Client: The target is a DUF6876 domain-containing protein from the Chryseobacterium group.

Target sequence: MKNLFVTTTLNHYLQAKNAFTIVNQIIKLQNNQQVFNEEFQVWKITKIDEITFSMERQDGNLNTILLHYFQSASIKIFELTVWLENTTLYFPNER

Starting minibinder sequence: MADEKEIVSVEDDPDGGKAARVRFYDAEDDDTYEFLVRTRDGDLEPYLDDDGDYQIRFIPRSELN

Consultant: All structures and outcomes here are computed rather than measured, with each effect coming from a comparison of predicted interfaces.

Client: How does the first trial, mutating the binder's lysine 18 to glutamine, aspartate 31 to glutamate and leucine 36 to phenylalanine, change binding?

Consultant: Predicted binding stays about the same, so the starting design remains the parent sequence. Binder positions 18 and 31 have no lasting target contact before or after. Phe36, like the leucine, rests against target Asn3 and Phe5 and forms backbone hydrogen bonds with target Leu4 and Val6.

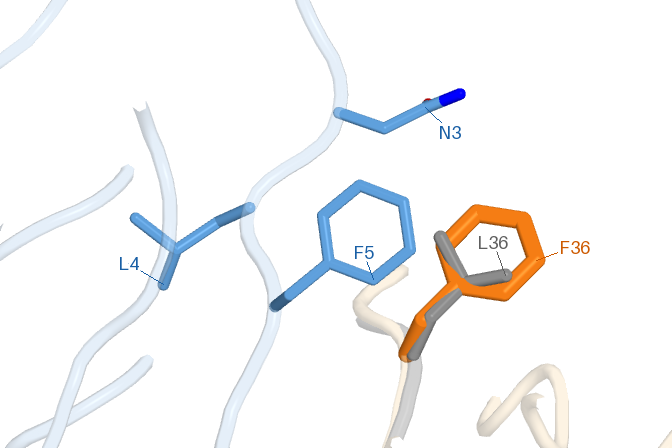
Leucine 36 to phenylalanine, with the old side chain gray, the new one orange, and target Asn3, Leu4 and Phe5 blue. Here and below, any dashes link polar atoms that lie close in one sampled model; only those that persist from model to model count as bonds in the text.

Client: Do lysine 5 to leucine and tyrosine 33 to phenylalanine make this a weaker binder?

Consultant: Yes, it is predicted to be far weaker, and it docks differently. Binder position 5 gives up a hydrogen bond to target Gln15 and contact with target Phe20, meeting target Asn24 instead. Position 33 shifts from target Asn24 and Ile27 to Ile27 and Asn31. Either mutation could be responsible, and neither is kept.

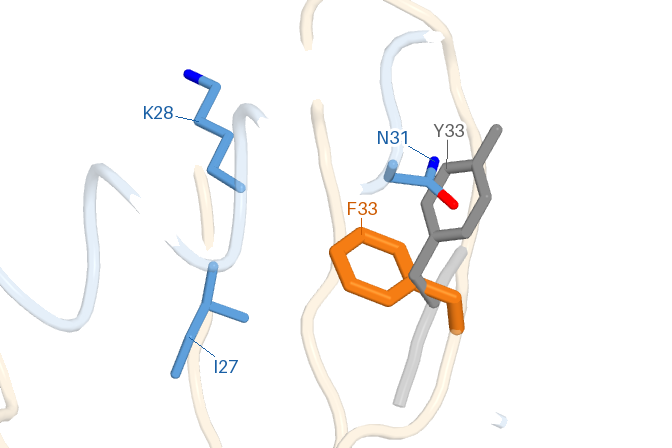
Tyrosine 33 to phenylalanine near target Ile27, Lys28 and Asn31, with the old binder overlaid on the new pose.

Client: With aspartate 26 to tyrosine, valine 37 to alanine, arginine 38 to lysine and leucine 44 to alanine, does the binder hold on as well?

Consultant: No, its predicted hold is far poorer, with no reliable placement. In the parent sequence, Asp26 hydrogen-bonds to target Thr21 and Asn24, Val37 meets target Thr8 and Asn11, Arg38 lies against target Phe5 and Thr88, and Leu44 grazes target Thr8. Disturbing all these together may remove too much support.

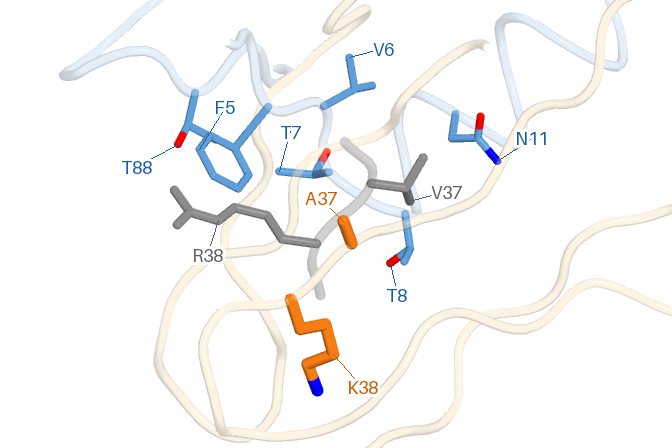
Arginine 38 to lysine and valine 37 to alanine, overlaid on the parent pose near target Phe5, Thr8, Asn11 and Thr88.

Client: How do valine 37 to glutamate, arginine 38 to lysine and arginine 40 to phenylalanine affect the favorability of binding?

Consultant: Computed favorability drops sharply, and no dependable complex emerges. Glutamate may bury a charge where binder Val37 sits, and lysine may miss Arg38's hydrogen bond to target Thr88. The parent's Arg40 only brushes target Tyr90.

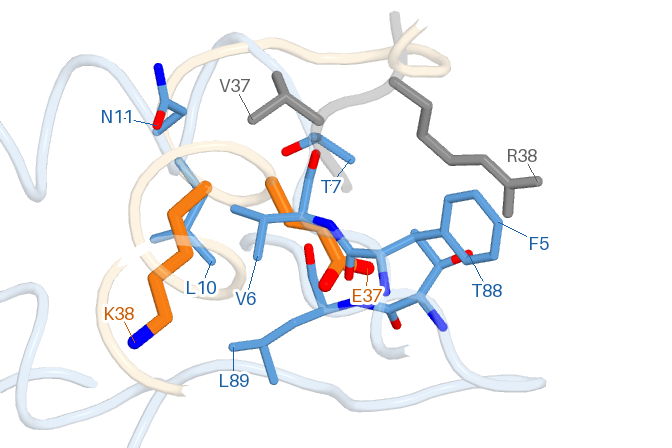
Arginine 38 to lysine and valine 37 to glutamate, overlaid on the parent pose near target Phe5, Asn11 and Thr88.

Client: Do tyrosine 33 to phenylalanine and isoleucine 56 to valine compromise recognition of the target?

Consultant: No, predicted recognition improves, and this becomes the parent sequence. Binder Tyr33 touches target Asn24 and Ile27, whereas Phe33 settles against target Phe20, Val23 and Asn24. Losing the hydroxyl plausibly suits this largely nonpolar helix face. Position 56 makes no steady contact, though an indirect contribution is possible. Binder Arg21 gains a hydrogen bond to target Asn3, and binder Asp29 replaces Asp26 in bonding to target Thr21.

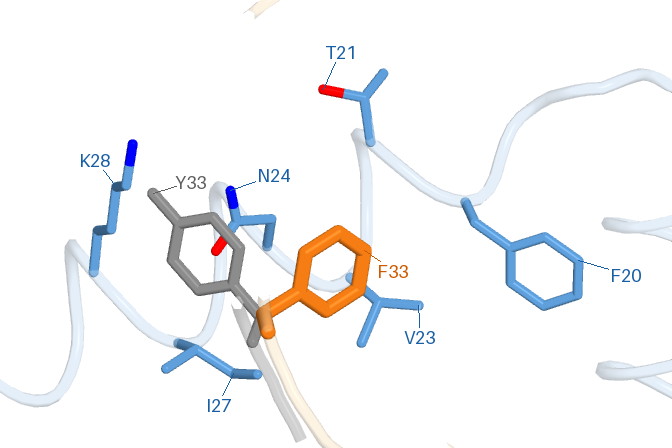
Tyrosine 33 to phenylalanine beside target Phe20, Val23, Asn24 and Ile27.

Client: What do leucine 36 to phenylalanine, aspartate 53 to asparagine and glutamine 55 to tyrosine do to binding?

Consultant: They leave modelled binding roughly as is and are not kept. Binder Phe36 again reproduces the leucine's contacts, while positions 53 and 55 have no consistent target partner in either form.

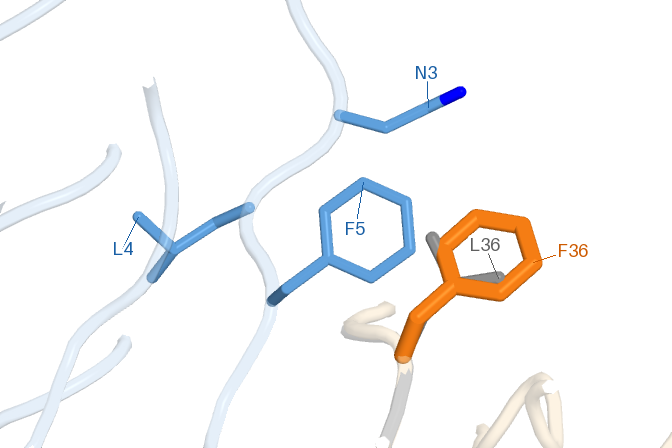
Leucine 36 to phenylalanine beside target Asn3, Leu4 and Phe5.

Client: Is the binder weaker with lysine 5 to leucine, phenylalanine 24 to tyrosine and leucine 36 to phenylalanine?

Consultant: Yes, far weaker in the prediction, with its position unresolved. The parent's Lys5 and Phe24 both touch target Phe20, and Lys5 hydrogen-bonds to target Asn11 and Gln15. A leucine side chain cannot make those bonds. It also features in the second trial's loss, making it the likeliest cause.

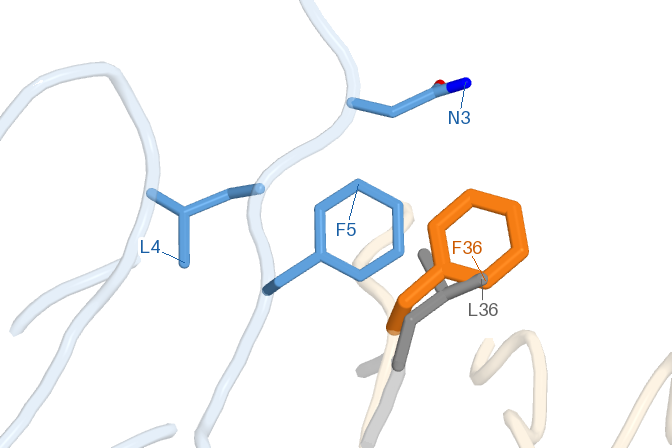
Leucine 36 to phenylalanine with target Asn3, Leu4 and Phe5.

Client: Does a variant with aspartate 26 to histidine, phenylalanine 33 to methionine, valine 37 to tryptophan and arginine 38 to isoleucine hold on as before?

Consultant: No, it is expected to hold far less well, and its docking is uncertain. Tryptophan may crowd target Thr8 and Asn11, isoleucine's side chain cannot hydrogen-bond to target Thr88, and methionine removes a ring beside target Phe20. Their effects cannot be separated.

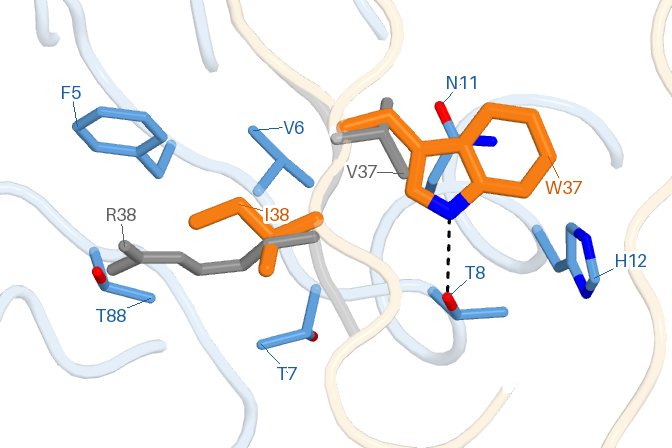
Arginine 38 to isoleucine and valine 37 to tryptophan near target Phe5, Thr8, Asn11 and Thr88.

Client: How does favorability respond to phenylalanine 24 to leucine and leucine 36 to valine?

Consultant: Predicted favorability goes down. Binder Leu24 still reaches target Phe20, and Val36 keeps the backbone pairing and target Phe5 but loses target Asn3. Smaller side chains probably cover these surfaces less fully. Binder Glu28 also loses hydrogen bonds to the backbone of target Ala73 and Ser74.

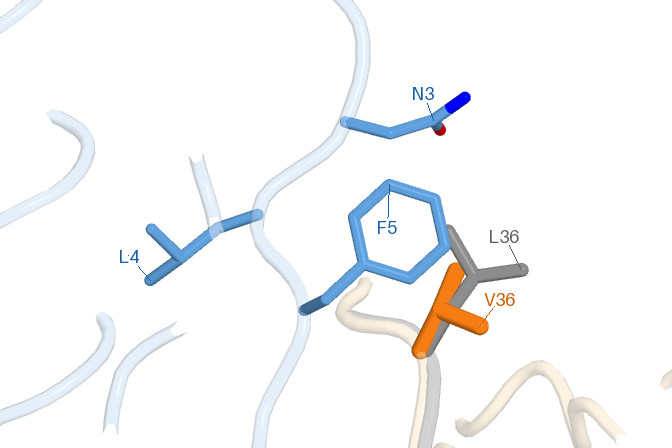
Leucine 36 to valine beside target Asn3, Leu4 and Phe5.

Client: Is recognition compromised by phenylalanine 35 to methionine, valine 37 to alanine and arginine 38 to serine?

Consultant: Yes, predicted recognition suffers badly, leaving no trustworthy arrangement. The parent's Phe35 nestles among target Val6, Phe20 and Val23, bridging strand and helix. All three mutations trim the binder strand that pairs with the target, probably leaving gaps in the packing.

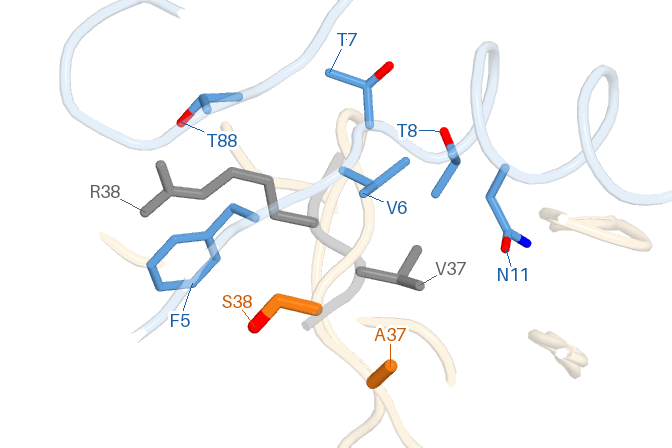
Arginine 38 to serine and valine 37 to alanine, overlaid on the parent pose near target Phe5, Thr8, Asn11 and Thr88.

Client: How do glutamate 34 to arginine and threonine 39 to asparagine change binding?

Consultant: They severely erode predicted binding, and the binder cannot be placed reliably. The parent's Glu34 only skims target Ile27, and its Thr39 target Thr8, so the contacts don't explain the loss.

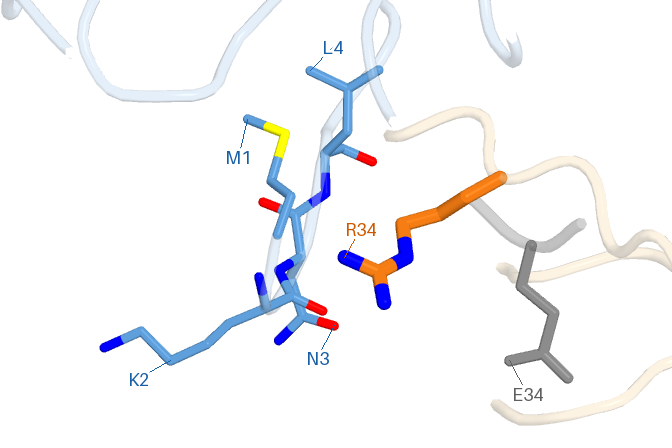
Glutamate 34 to arginine, overlaid on the parent pose near target Met1, Lys2, Asn3 and Leu4.

Client: Do phenylalanine 33 to tyrosine, leucine 36 to glutamine and arginine 38 to histidine weaken the binder?

Consultant: Yes, modelled binding is far weaker, with no convincing fit. The hydroxyl returns at binder position 33, while both Leu36 and Arg38, which flank target Phe5, are replaced. Polar glutamine and shorter histidine may cover that ring poorly.

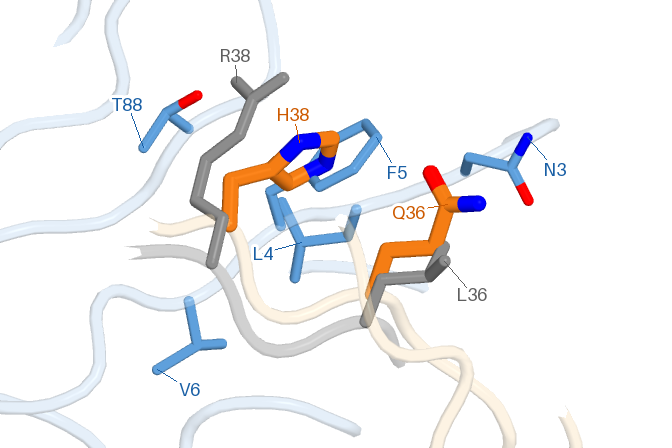
Arginine 38 to histidine and leucine 36 to glutamine, overlaid on the parent pose near target Asn3, Phe5 and Thr88.

Client: After arginine 21 to lysine, phenylalanine 24 to leucine and aspartate 29 to leucine, does it hold on as well?

Consultant: No, it is predicted to hold less well. Binder Lys21 loses the hydrogen bond to target Asn3, and Leu29 trades the one to target Thr21 for contact with polar target Asn24 and Gln25. Binder Leu24 still meets target Phe20, but both trials containing it lose ground, suggesting a ring fits better.

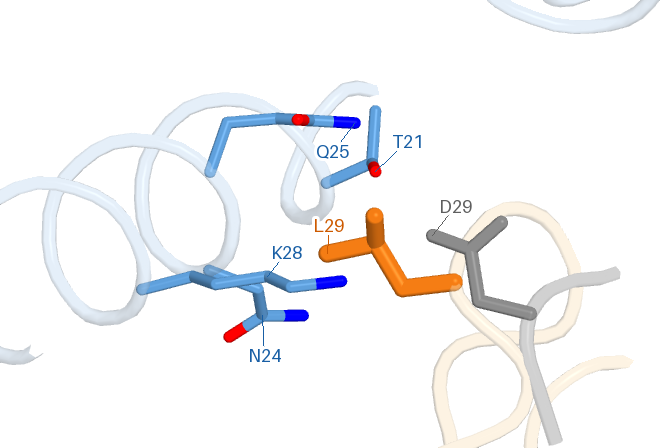
Aspartate 29 to leucine near target Thr21, Asn24 and Gln25, with the old binder overlaid on the new pose.

Client: What happens to favorability with glutamate 28 to arginine, glutamate 34 to methionine, arginine 38 to threonine and arginine 40 to tyrosine?

Consultant: Computed favorability falls steeply, and the binding geometry is unclear. The parent's Glu28 hydrogen-bonds to the target loop of Ser72, Ala73 and Ser74, where arginine, a donor, is unlikely to replace an acceptor. Also at risk are binder Arg38's contacts and Arg40's packing against target Thr7 and Tyr90.

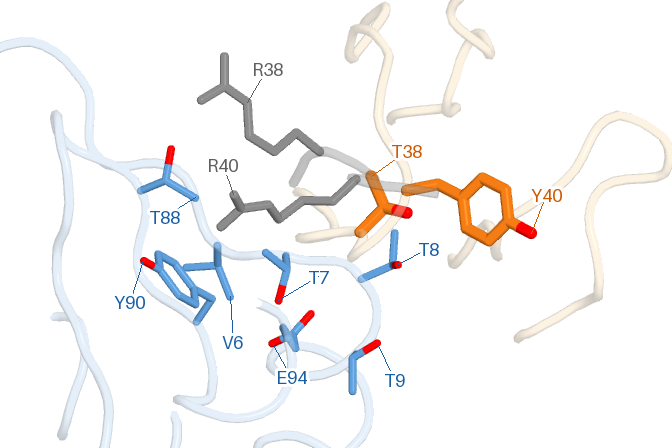
Arginine 38 to threonine and arginine 40 to tyrosine, overlaid on the parent pose near target Thr7, Thr88 and Tyr90.

Client: Do arginine 21 to glutamine and phenylalanine 33 to asparagine compromise recognition?

Consultant: Yes, predicted recognition declines. Binder Asn33 hydrogen-bonds to target Asn24 and touches target Ile27, but leaves target Phe20 and Val23. Binder Gln21 loses the bond to target Asn3. The new polar contact apparently cannot repay these losses.

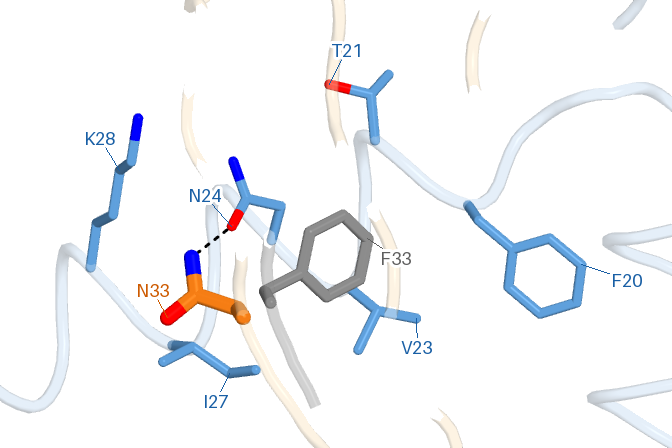
Phenylalanine 33 to asparagine beside target Phe20, Val23, Asn24 and Ile27.

Client: How is binding changed by aspartate 29 to glutamate and arginine 38 to aspartate?

Consultant: Modelled binding erodes. Binder Glu29 exchanges target Thr21 for a hydrogen bond to target Gln25 and a salt bridge with target Lys28. Binder Asp38 keeps the backbone bonds to target Val6 and Thr8 but loses target Phe5 and Thr88, suggesting that arginine's long side chain adds to the strand pairing.

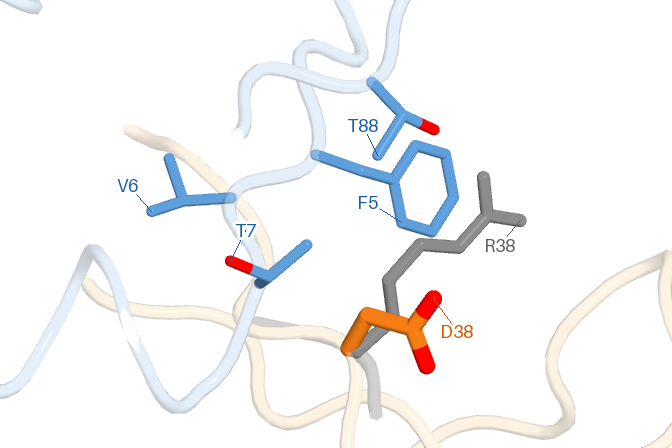
Arginine 38 to aspartate beside target Phe5, Val6, Thr7 and Thr88.

Client: Do leucine 36 to phenylalanine, arginine 40 to leucine and phenylalanine 58 to tyrosine make a weaker binder?

Consultant: No, it is predicted to be stronger, and all three enter the parent sequence. Binder Leu40 keeps target Thr7 and Tyr90 and adds target Glu94, while Tyr58 comes into light contact with target Thr8. Binder Phe36 retains the leucine's contacts and appears in two neutral trials, so the gain more plausibly comes from position 40 or 58.

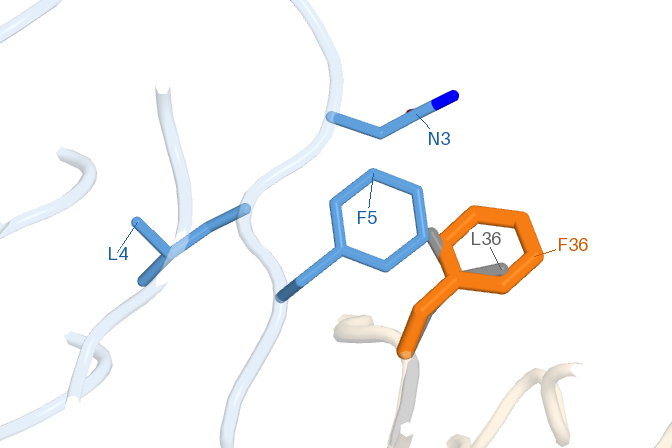
Leucine 36 to phenylalanine next to target Asn3, Leu4 and Phe5.

Client: With phenylalanine 24 to tyrosine, aspartate 31 to glutamate, threonine 39 to alanine and aspartate 53 to asparagine, does it hold on as well?

Consultant: Yes, and the predicted hold is even better, making this the parent sequence. Binder Tyr24 stays on target Phe20, Glu31 preserves a hydrogen bond to target Asn24 and a salt bridge with target Lys28, Ala39 still grazes target Thr8, and Asn53 has no steady partner. Binder Leu40 newly reaches target Arg95, but otherwise the contacts explain little.

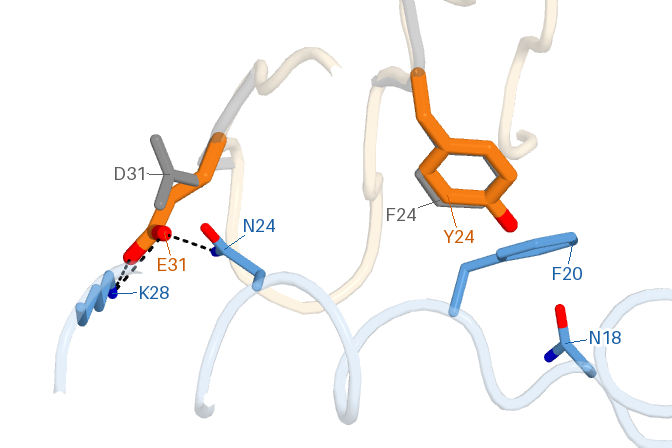
Aspartate 31 to glutamate and phenylalanine 24 to tyrosine near target Phe20, Asn24 and Lys28.

Client: How do aspartate 3 to asparagine and aspartate 29 to threonine affect favorability?

Consultant: Predicted favorability is essentially unaffected, so the parent sequence stands. Binder Asn3 gains a hydrogen bond to target Asn18, while binder Thr29 loses the one to target Thr21. The changes may offset each other.

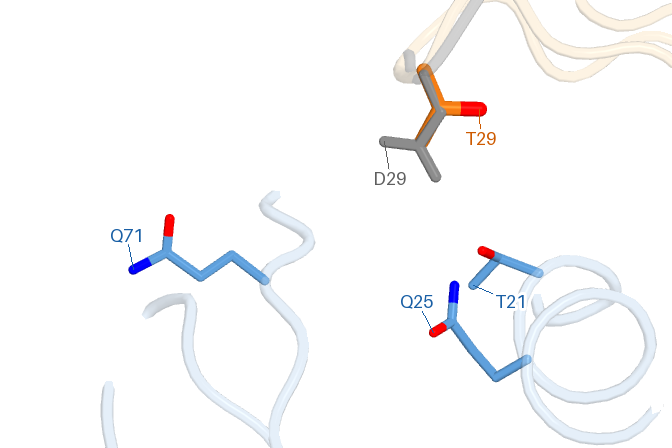
Aspartate 29 to threonine near target Thr21, Gln25 and Gln71.

Client: Which design is best overall?

Consultant: The one from trial 18, which also carries the mutations of trials 5 and 17 and is predicted to bind far better than the start.

Final sequence: MADEKEIVSVEDDPDGGKAARVRYYDAEDDETFEFFVRALDGDLEPYLDDDGNYQVRYIPRSELN

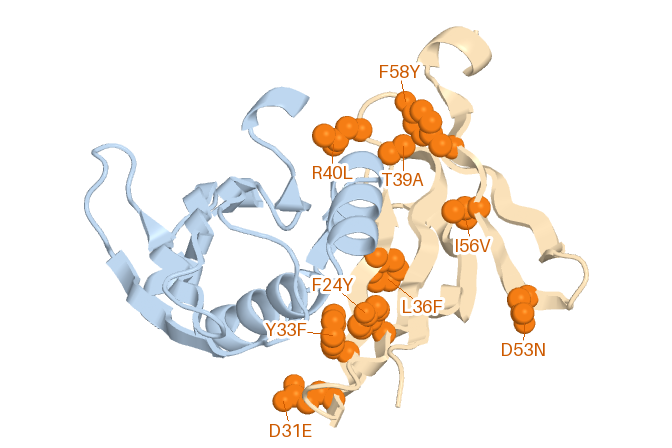
The final complex, with the target pale blue, the binder pale orange and side chains that differ from the start as orange spheres.

Client: What does this target want from a binder?

Consultant: The predictions favor a binder strand whose positions 36 and 38 pair with the backbone of target Leu4, Val6 and Thr8. Along it they favor aromatic Phe33 and Phe35 against target Phe20 and Val23, leucine or phenylalanine at 36 over target Phe5, compact Val37, and Arg38 reaching target Phe5 and Thr88.

Around that strand, they favor Lys5 bonding to target Asn11 and Gln15, a ring at 24 on target Phe20, and nonpolar Leu40 beside target Tyr90. Acidic side chains at 28 and 31 engage the target's Ser72 loop and Lys28, respectively.

They disfavor replacing binder Lys5 or Arg38, shrinking the nonpolar side chains at 24 and 35 to 37, adding polarity at 33 or 36, and putting charge or bulk at 37. Since every trial combines mutations, each single-position preference remains an inference.